Researcher: The surface to be covered is a patch of beta strands and neighbouring loops on a DUF1653 domain-containing protein from Microbacterium. The binder is a nanobody, numbered sequentially along its chain.

The target sequence is: MSDPRFELRKATDSEWLVLDHKYTADDSRQTVACVYQVDAVEVDVVWMRDLPLANCYMSADDVLADVRRFYATPDRTTSPIAIPHRPPFATA

The starting nanobody is: QWQLVESGGGLVQAGGSLRLSCTASGFTVSSNFMAWYRQTAGNEREWVAFIFPSGTPIYAKSVKGRFTISRDNAKNTVYLQMNSLKPEDTAVYYCATATRVGGSLRFSHWGQGTPVTVSS

Backbone model:
């Protein structure tokens, strides 16, 4: 049975939203992330909610799964993926 | 350096229209995730509209059908056309772009904001 709290909603053939149904549709907090297909095996994620999760995945379904896993984990969790922090990309 | 400069805010009566502009420098708007946020006094910024690098727009339900996000890549500018304005649209409107912060892609670069007041 799927987790009814979170939904992956297809916007186009290559773009999705991750929605949190804890919030109603007129609440901007409902949108957790925007997901965009980069190539056949990679999607990028823009996090609208400040979560310590990755910014690229193999598919949009993997983004949803990672969000569901994060919220199923107790509050004292370590980062879901041990990715070292890096400096921001250099500006222009 | 990356900069975003909003313009086009002002005072308008309910039912009226405004067009906000956000001109970017230091990066290309068509290669980045671009968004408009707004903020009312005492509240956190709320997402209003988002445009994917592909050009696909996505809207908050409260503005869908009334607001249109678009861009002019030759001018490196993102627009927010706001029609059928309501008093509850009164806010400071911010343009934003996503950058990597600690390896995660986040909306981290913001303009100064442009105030919009909709009178009844």
């Amino acid at each position: 049975m799927s987790d009814p709290r979170f939904e992956l909603r297809k916007a186009t053939d290559s773009e999705w939203l991750v929605l949190d149904h804890k919030y109603t549709a007129d609440d901007s907090r409902q949108t957790v992330a925007c997901v965009y297909q980069v190539d056949a095996v990679e999607v990028d994620v823009v996090w609208m909610r400040d979560l310590p999760l990755a910014n690229c995945y193999m598919s949009a379904d993997d983004v949803l799964a990672d969000v569901r896993r994060f919220y199923a984990t107790p509050d004292r969790t370590t980062s879901p993926i041990a990715i070292p922090h890096r400096p921001p990309f250099a500006t222009a | 350096q990356w900069q975003l400069v909003e313009s086009g805010g002002g005072l308008v009566q309910a039912g009226g229209s405004l067009r906000l502009s956000c001109t970017a420098s230091g990066f290309t708007v068509s290669s980045n995730f671009m968004a408009w946020y707004r903020q009312t006094a005492g509240n956190e910024r709320e997402w209003v509209a988002f445009i994917f690098p592909s050009g696909t727009p996505i809207y908050a339900k409260s503005v869908k059908g009334r607001f249109t996000i678009s861009r002019d890549n030759a001018k490196n500018t993102v627009y927010l056309q706001m029609n059928s304005l309501k008093p509850e649209d009164t806010a400071v409107y911010y343009c934003a772009t996503a950058t990597r912060v600690g390896g995660s892609l986040r909306f981290s670069h913001w303009g100064q904001g442009t105030p919009v007041t909709v009178s009844s």

Modeller: Every structure and outcome here comes from computation, with nothing measured. Each variant is compared with the template, meaning the best design so far, and all substitutions are in the binder.

Researcher: Is Phe52Arg, in CDR2, likely to harm binding?

Modeller: Yes, it is likely harmful. A flexible, charged side chain replaces an aromatic ring, but neither design can be placed reliably on the target, so contacts offer no explanation. Phe52 stays.

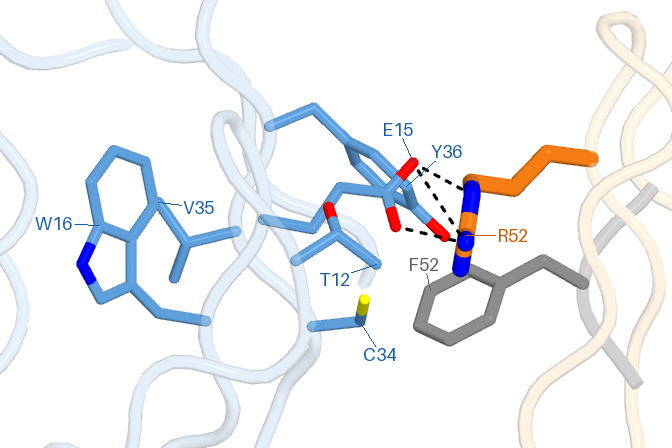
Phe52Arg, with the old side chain in gray, the new one in orange and target residues, including Glu15, Cys34 and Tyr36, in blue. Throughout, dashed lines are the polar contacts of just the one model drawn; a bond that most other predictions lack is treated as absent in the text.

Researcher: How would binding shift with Gly102Glu, in CDR3?

Modeller: It would probably not shift. The binding mode remains uncertain with the added acidic side chain, and the template keeps glycine.

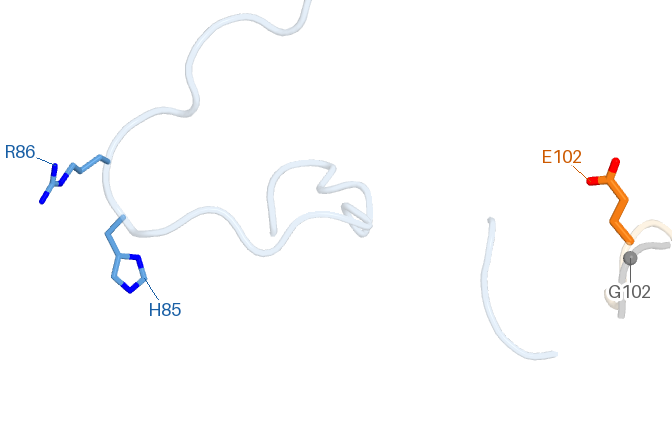
Gly102Glu with target His85 and Arg86.

Researcher: Which way does affinity move with Thr99Val, also in CDR3?

Modeller: Upward, in the prediction, and the nanobody now has a defined position on the target. Valine swaps threonine's hydroxyl for a methyl group but makes no consistent target contact, so the benefit may be indirect, perhaps through the shape of the loop. This variant becomes the template.

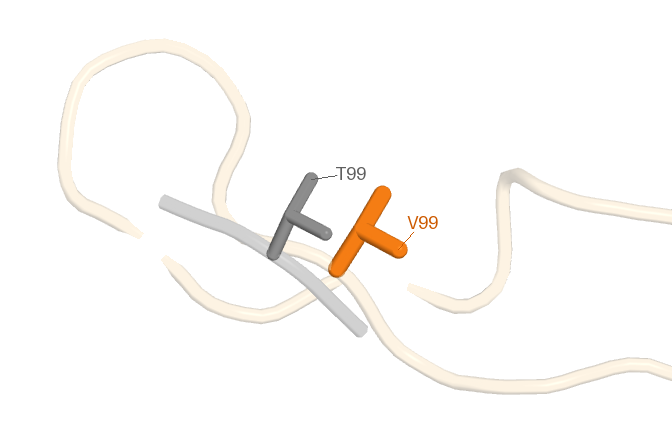
Thr99Val, with no target residue near enough to be drawn.

Researcher: True or false: the CDR3 variant Phe107Trp binds about as well as the template?

Modeller: False; it is predicted to bind far worse. Phe107 rests against the target's hydrophobic Val46 and Met48, whereas tryptophan leaves no reliable binding mode. The larger ring may be hard to accommodate in this particular template. Phe107 stays.

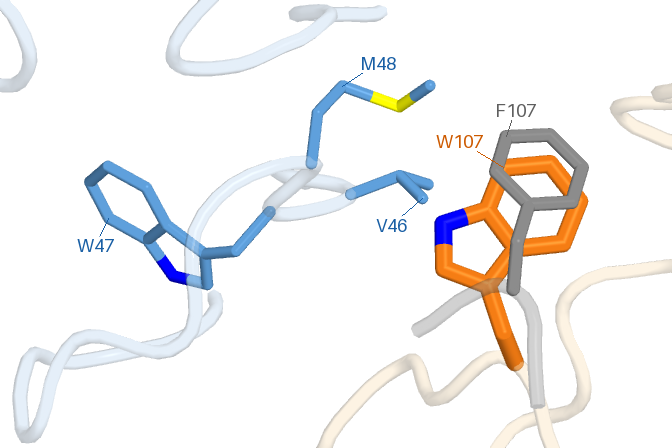
Phe107Trp with target Val46, Trp47 and Met48.

Researcher: Is Phe52His likely to be harmful?

Modeller: Yes, the predicted loss is large. In this template, Phe52 lies against target Glu15, Cys34 and Tyr36, all on strands. With histidine, the complex becomes uncertain. Since arginine also loses, the site seems to prefer a nonpolar ring to a polar or charged group, and phenylalanine remains.

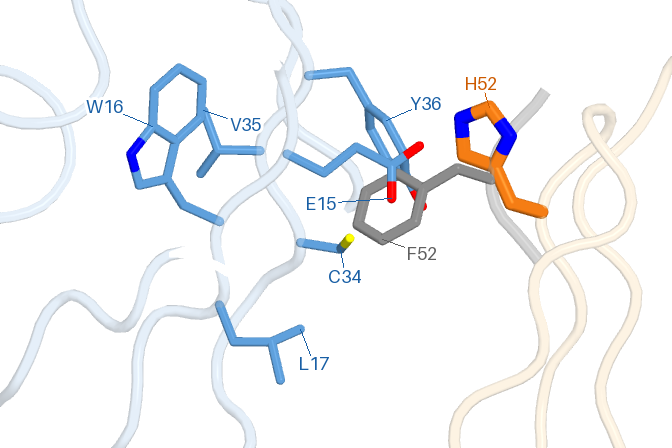
Phe52His with target Glu15, Leu17, Cys34 and Tyr36.

Researcher: How would binding shift with Phe33Tyr+Gly103Ser+Phe107Trp, spanning CDR1 and CDR3?

Modeller: It would probably stay about the same. Binder Phe33 touches target Tyr36 and Val46; tyrosine keeps Val46 and trades Tyr36 for packing and a hydrogen bond with Asp44. Gly103 has a backbone hydrogen bond to target Asn55, while serine bonds to the backbones of target Val45, Asn55 and Tyr57 and touches Cys56. Trp107 keeps phenylalanine's partners and adds a hydrogen bond to the backbone of target Trp47.

Elsewhere, binder Phe50 gains target Val46 and Met48, binder Val101 gains target Asn55, and binder Ala98 loses target Val46. Tryptophan at 107 is thus tolerated in this company, though neither partner substitution can be singled out as the reason. Extra hydrogen bonds need not improve a design, and the template is unchanged.

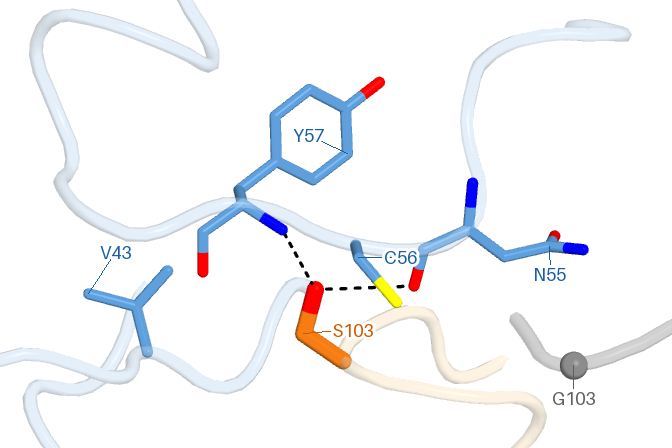
Gly103Ser, with the old binder laid onto the new pose, and target Val43, Asn55, Cys56 and Tyr57.

Researcher: Which direction does affinity take with Thr56Ala, in CDR2?

Modeller: Sharply downward, as modelled. Thr56 both packs against target Glu15 and hydrogen bonds to it. Alanine has no hydroxyl to offer the carboxylate and less surface for packing, which may be why the variant finds no dependable placement. Thr56 stays.

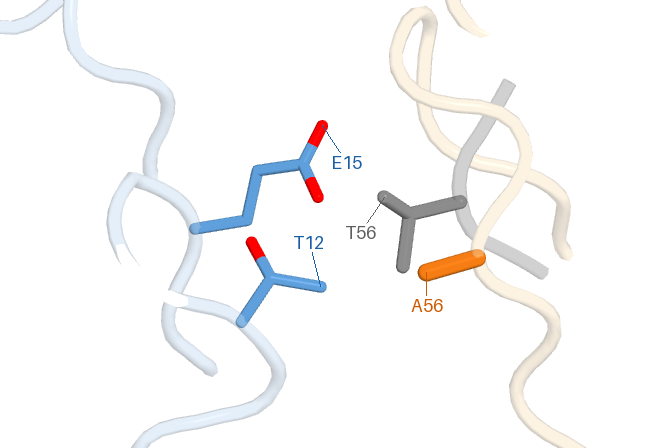
Thr56Ala with target Thr12 and Glu15.

Researcher: Suppose I claim that Leu105Trp, in CDR3, leaves binding about equal. True or false?

Modeller: False; the variant is expected to bind worse. Leu105 sits against target Val45 and Val46, and its backbone hydrogen bonds with that of target Trp47. With tryptophan, no clear arrangement emerges. Its bulk may hinder the close approach that backbone pairing needs, and leucine is retained.

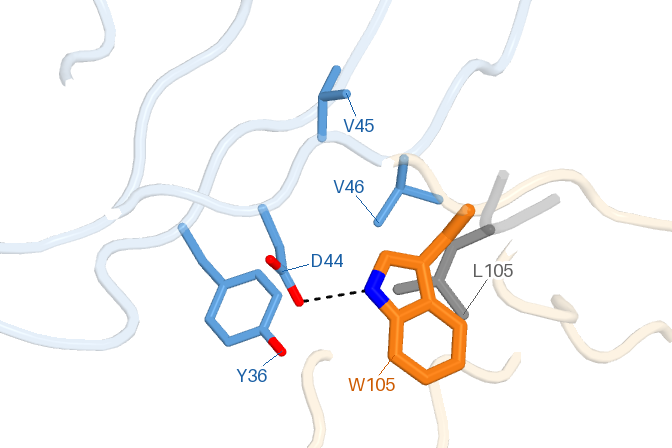
Leu105Trp with target Tyr36, Asp44, Val45 and Val46.

Researcher: Is Leu105Glu likely to hurt binding?

Modeller: Yes, probably severely, and the nanobody's position is again unresolved. A carboxylate would be costly to bury against the target's two valines, so I infer that this position wants a nonpolar side chain of moderate size. The substitution is dropped.

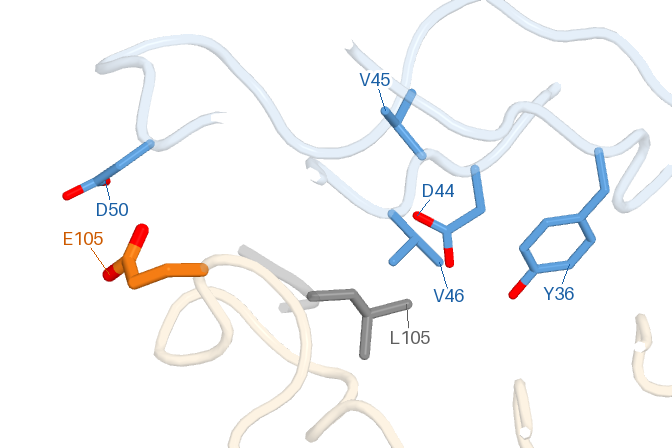
Leu105Glu, laid onto the earlier design's pose, with target Asp44, Val45, Val46 and Asp50.

Researcher: How would binding shift if CDR1 took on Phe33Met?

Modeller: It would probably strengthen greatly. Methionine keeps the ring's contacts with target Tyr36 and Val46 and also reaches Cys34. Its flexible, nonpolar chain may follow the strand surface better than a rigid ring. Meanwhile, binder Phe50 gains contact with target Met48, and binder Arg106 loses its packing against target Trp47. This is the new template.

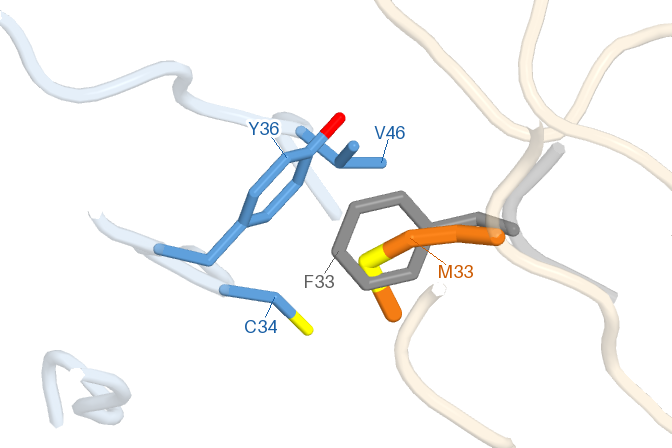
Phe33Met with target Cys34, Tyr36 and Val46.

Researcher: Where does affinity go with Ser54Asn, in CDR2?

Modeller: Far downward, by prediction. Like binder Thr56, Ser54 hydrogen bonds to target Glu15. Asparagine can also donate hydrogen bonds, yet it gives no trustworthy complex, suggesting that the short reach and geometry of the hydroxyl matter. Ser54 stays.

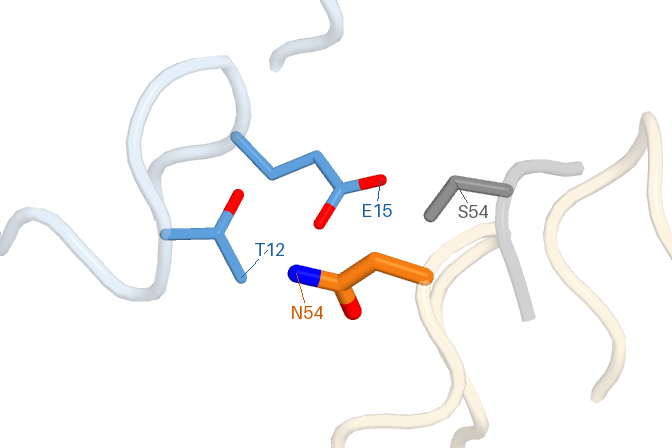
Ser54Asn with target Thr12 and Glu15.

Researcher: True or false: the Gly103Leu variant and the template bind about equally?

Modeller: True, as computed. Gly103 now only grazes target Asn55, and leucine merely brushes target Leu53, Ala54 and Asn55. Binder Leu105 also picks up contact with that asparagine. The added side chain apparently buries too little to matter, and it is not adopted.

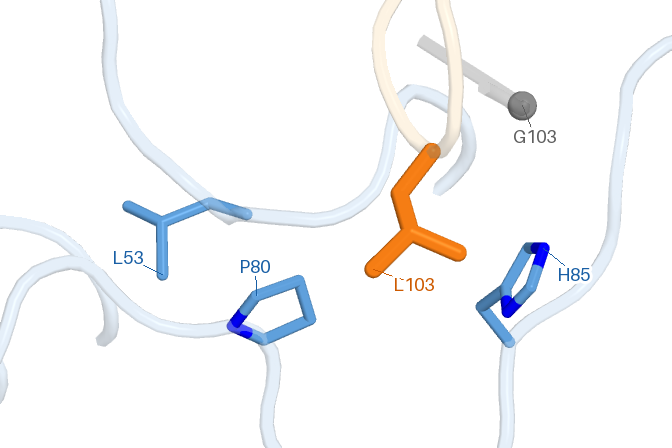
Gly103Leu, with the old binder laid onto the new pose, and target Leu53, Pro80 and His85.

Researcher: Is Phe52Tyr+Ser54Asn+Ser104Asn likely to be harmful?

Modeller: Yes, likely very harmful. In the template, Phe52 covers target Glu15, Cys34 and Tyr36, Ser54 bonds to that glutamate, and Ser104 in CDR3 bonds to the backbone of target Leu53. The variant has no reliable placement and is set aside. Ser54Asn alone brings a large predicted loss and could account for this one, so the other two cannot be judged.

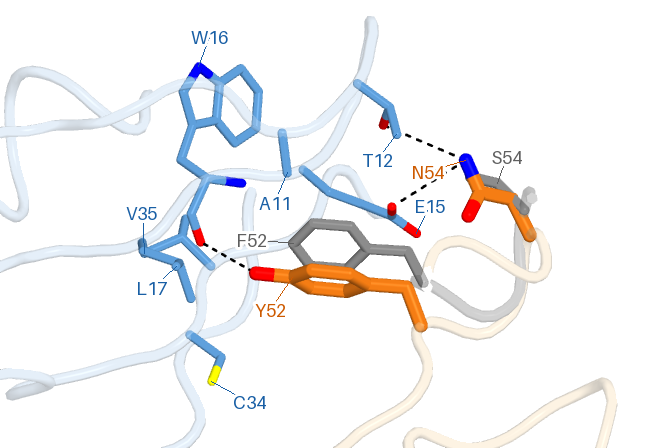
Phe52Tyr+Ser54Asn with target Thr12, Glu15, Leu17 and Cys34.

Researcher: How would binding respond to Gly103Asn?

Modeller: It would probably not change. The glancing contact with target Asn55 becomes a hydrogen bond between backbones, and binder Leu105 again gains packing there. Such a bond may do little more than replace bonds to water. Position 103 appears permissive, and glycine remains.

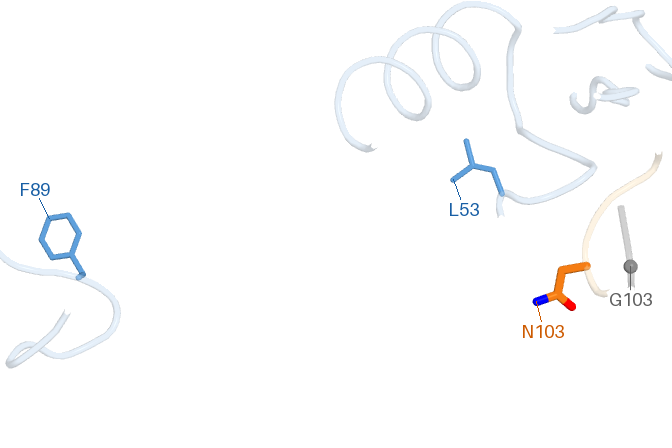
Gly103Asn with target Leu53 and Phe89.

Researcher: Which way does Ser104Met move affinity?

Modeller: Nowhere; predicted affinity stays put. Serine's hydrogen bond to the backbone of target Leu53 gives way to methionine packing against target Trp47 and Leu53. The nonpolar contact plausibly offsets the lost polar one. The template keeps serine.

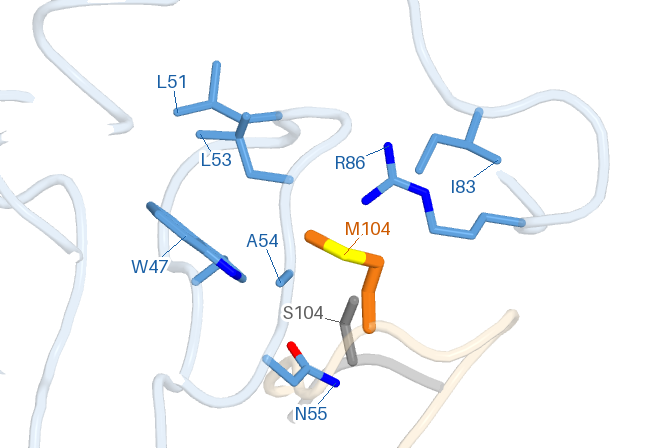
Ser104Met with target Trp47, Leu51, Leu53 and Asn55.

Researcher: Arg100Gly, in CDR3, leaves binding about equal: true or false?

Modeller: False; modelled binding is far worse. Arg100 only skims target Asp44 and Asn55, and glycine makes no lasting contact, so the contacts hardly explain a loss this large. Glycine might loosen the loop, or the positive charge might help near the target's aspartate. Arg100 stays.

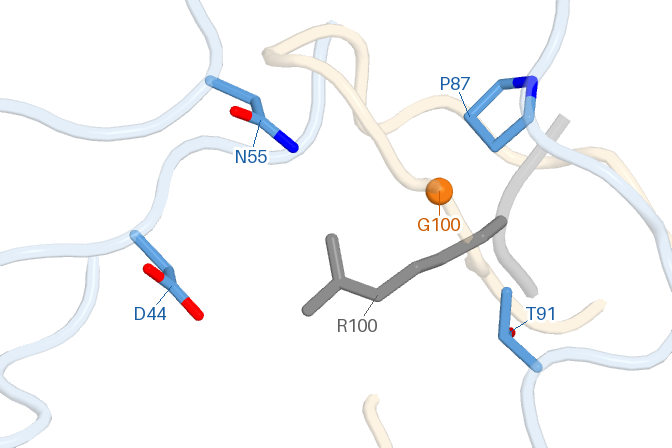
Arg100Gly with target Asp44, Asn55, Pro87 and Thr91.

Researcher: Is Asn32His+Leu105Met+Ser108Gly likely to harm binding?

Modeller: No, it is likely beneficial. Binder positions 32, in CDR1, and 108, in CDR3, have no consistent target contact before or after. Met105 keeps leucine's packing against target Val46 and its backbone pairing with target Trp47, and adds packing and a backbone hydrogen bond to target Asn55. Binder Ser104 also gains a bond to the backbone of target Leu51.

Methionine is uncharged, unlike glutamate, and slimmer than tryptophan, so it plausibly suits this site. Still, the three substitutions arrive together and none can take sole credit. All three are carried forward.

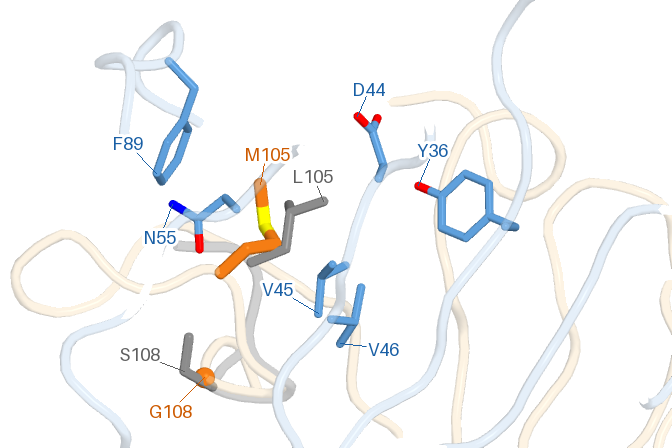
Leu105Met+Ser108Gly with target Tyr36, Val45, Val46 and Asn55.

Researcher: Which design is best overall?

Modeller: The one carrying Asn32His+Phe33Met+Thr99Val+Leu105Met+Ser108Gly. It is predicted to bind far better than the starting nanobody, with a confidently modelled interface.

Its sequence is: QWQLVESGGGLVQAGGSLRLSCTASGFTVSSHMMAWYRQTAGNEREWVAFIFPSGTPIYAKSVKGRFTISRDNAKNTVYLQMNSLKPEDTAVYYCATAVRVGGSMRFGHWGQGTPVTVSS

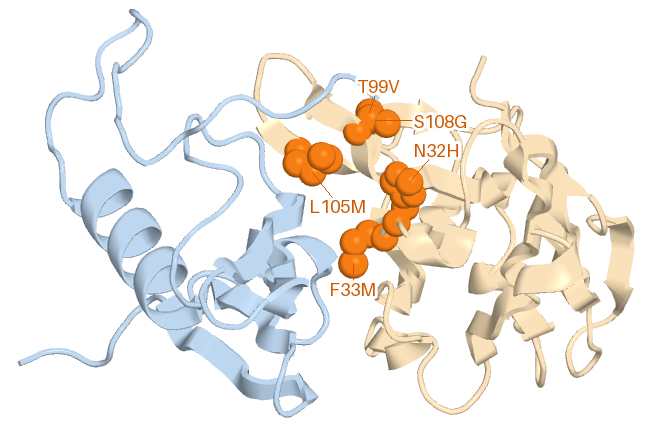
The whole final complex, with the target in pale blue, the binder in pale orange and the side chains that differ from the start as orange spheres.

Researcher: What does this target want from a binder?

Modeller: The predictions favor nonpolar cover for the target's Cys34, Tyr36, Val46 and Met48, supplied by flexible methionine at binder position 33, phenylalanine at 52 and 107, and methionine or leucine at 105, whose backbone pairs with target Trp47. They also favor small hydroxyl side chains at binder positions 54 and 56 for target Glu15, along with valine at 99 and arginine at 100, whose contributions may be indirect.

In the final model, binder Phe50 and the framework's Trp47 extend the packing, while binder Lys61 and Arg106 form salt bridges with target Asp26 and Asp50, respectively, though no variant tests these. Binder positions 103 and 104 allow some variety.

The predictions argue against arginine or histidine at 52, removing either hydroxyl at 54 or 56, glycine at 100, an acid or a bulky ring at 105, and tryptophan introduced on its own at 107.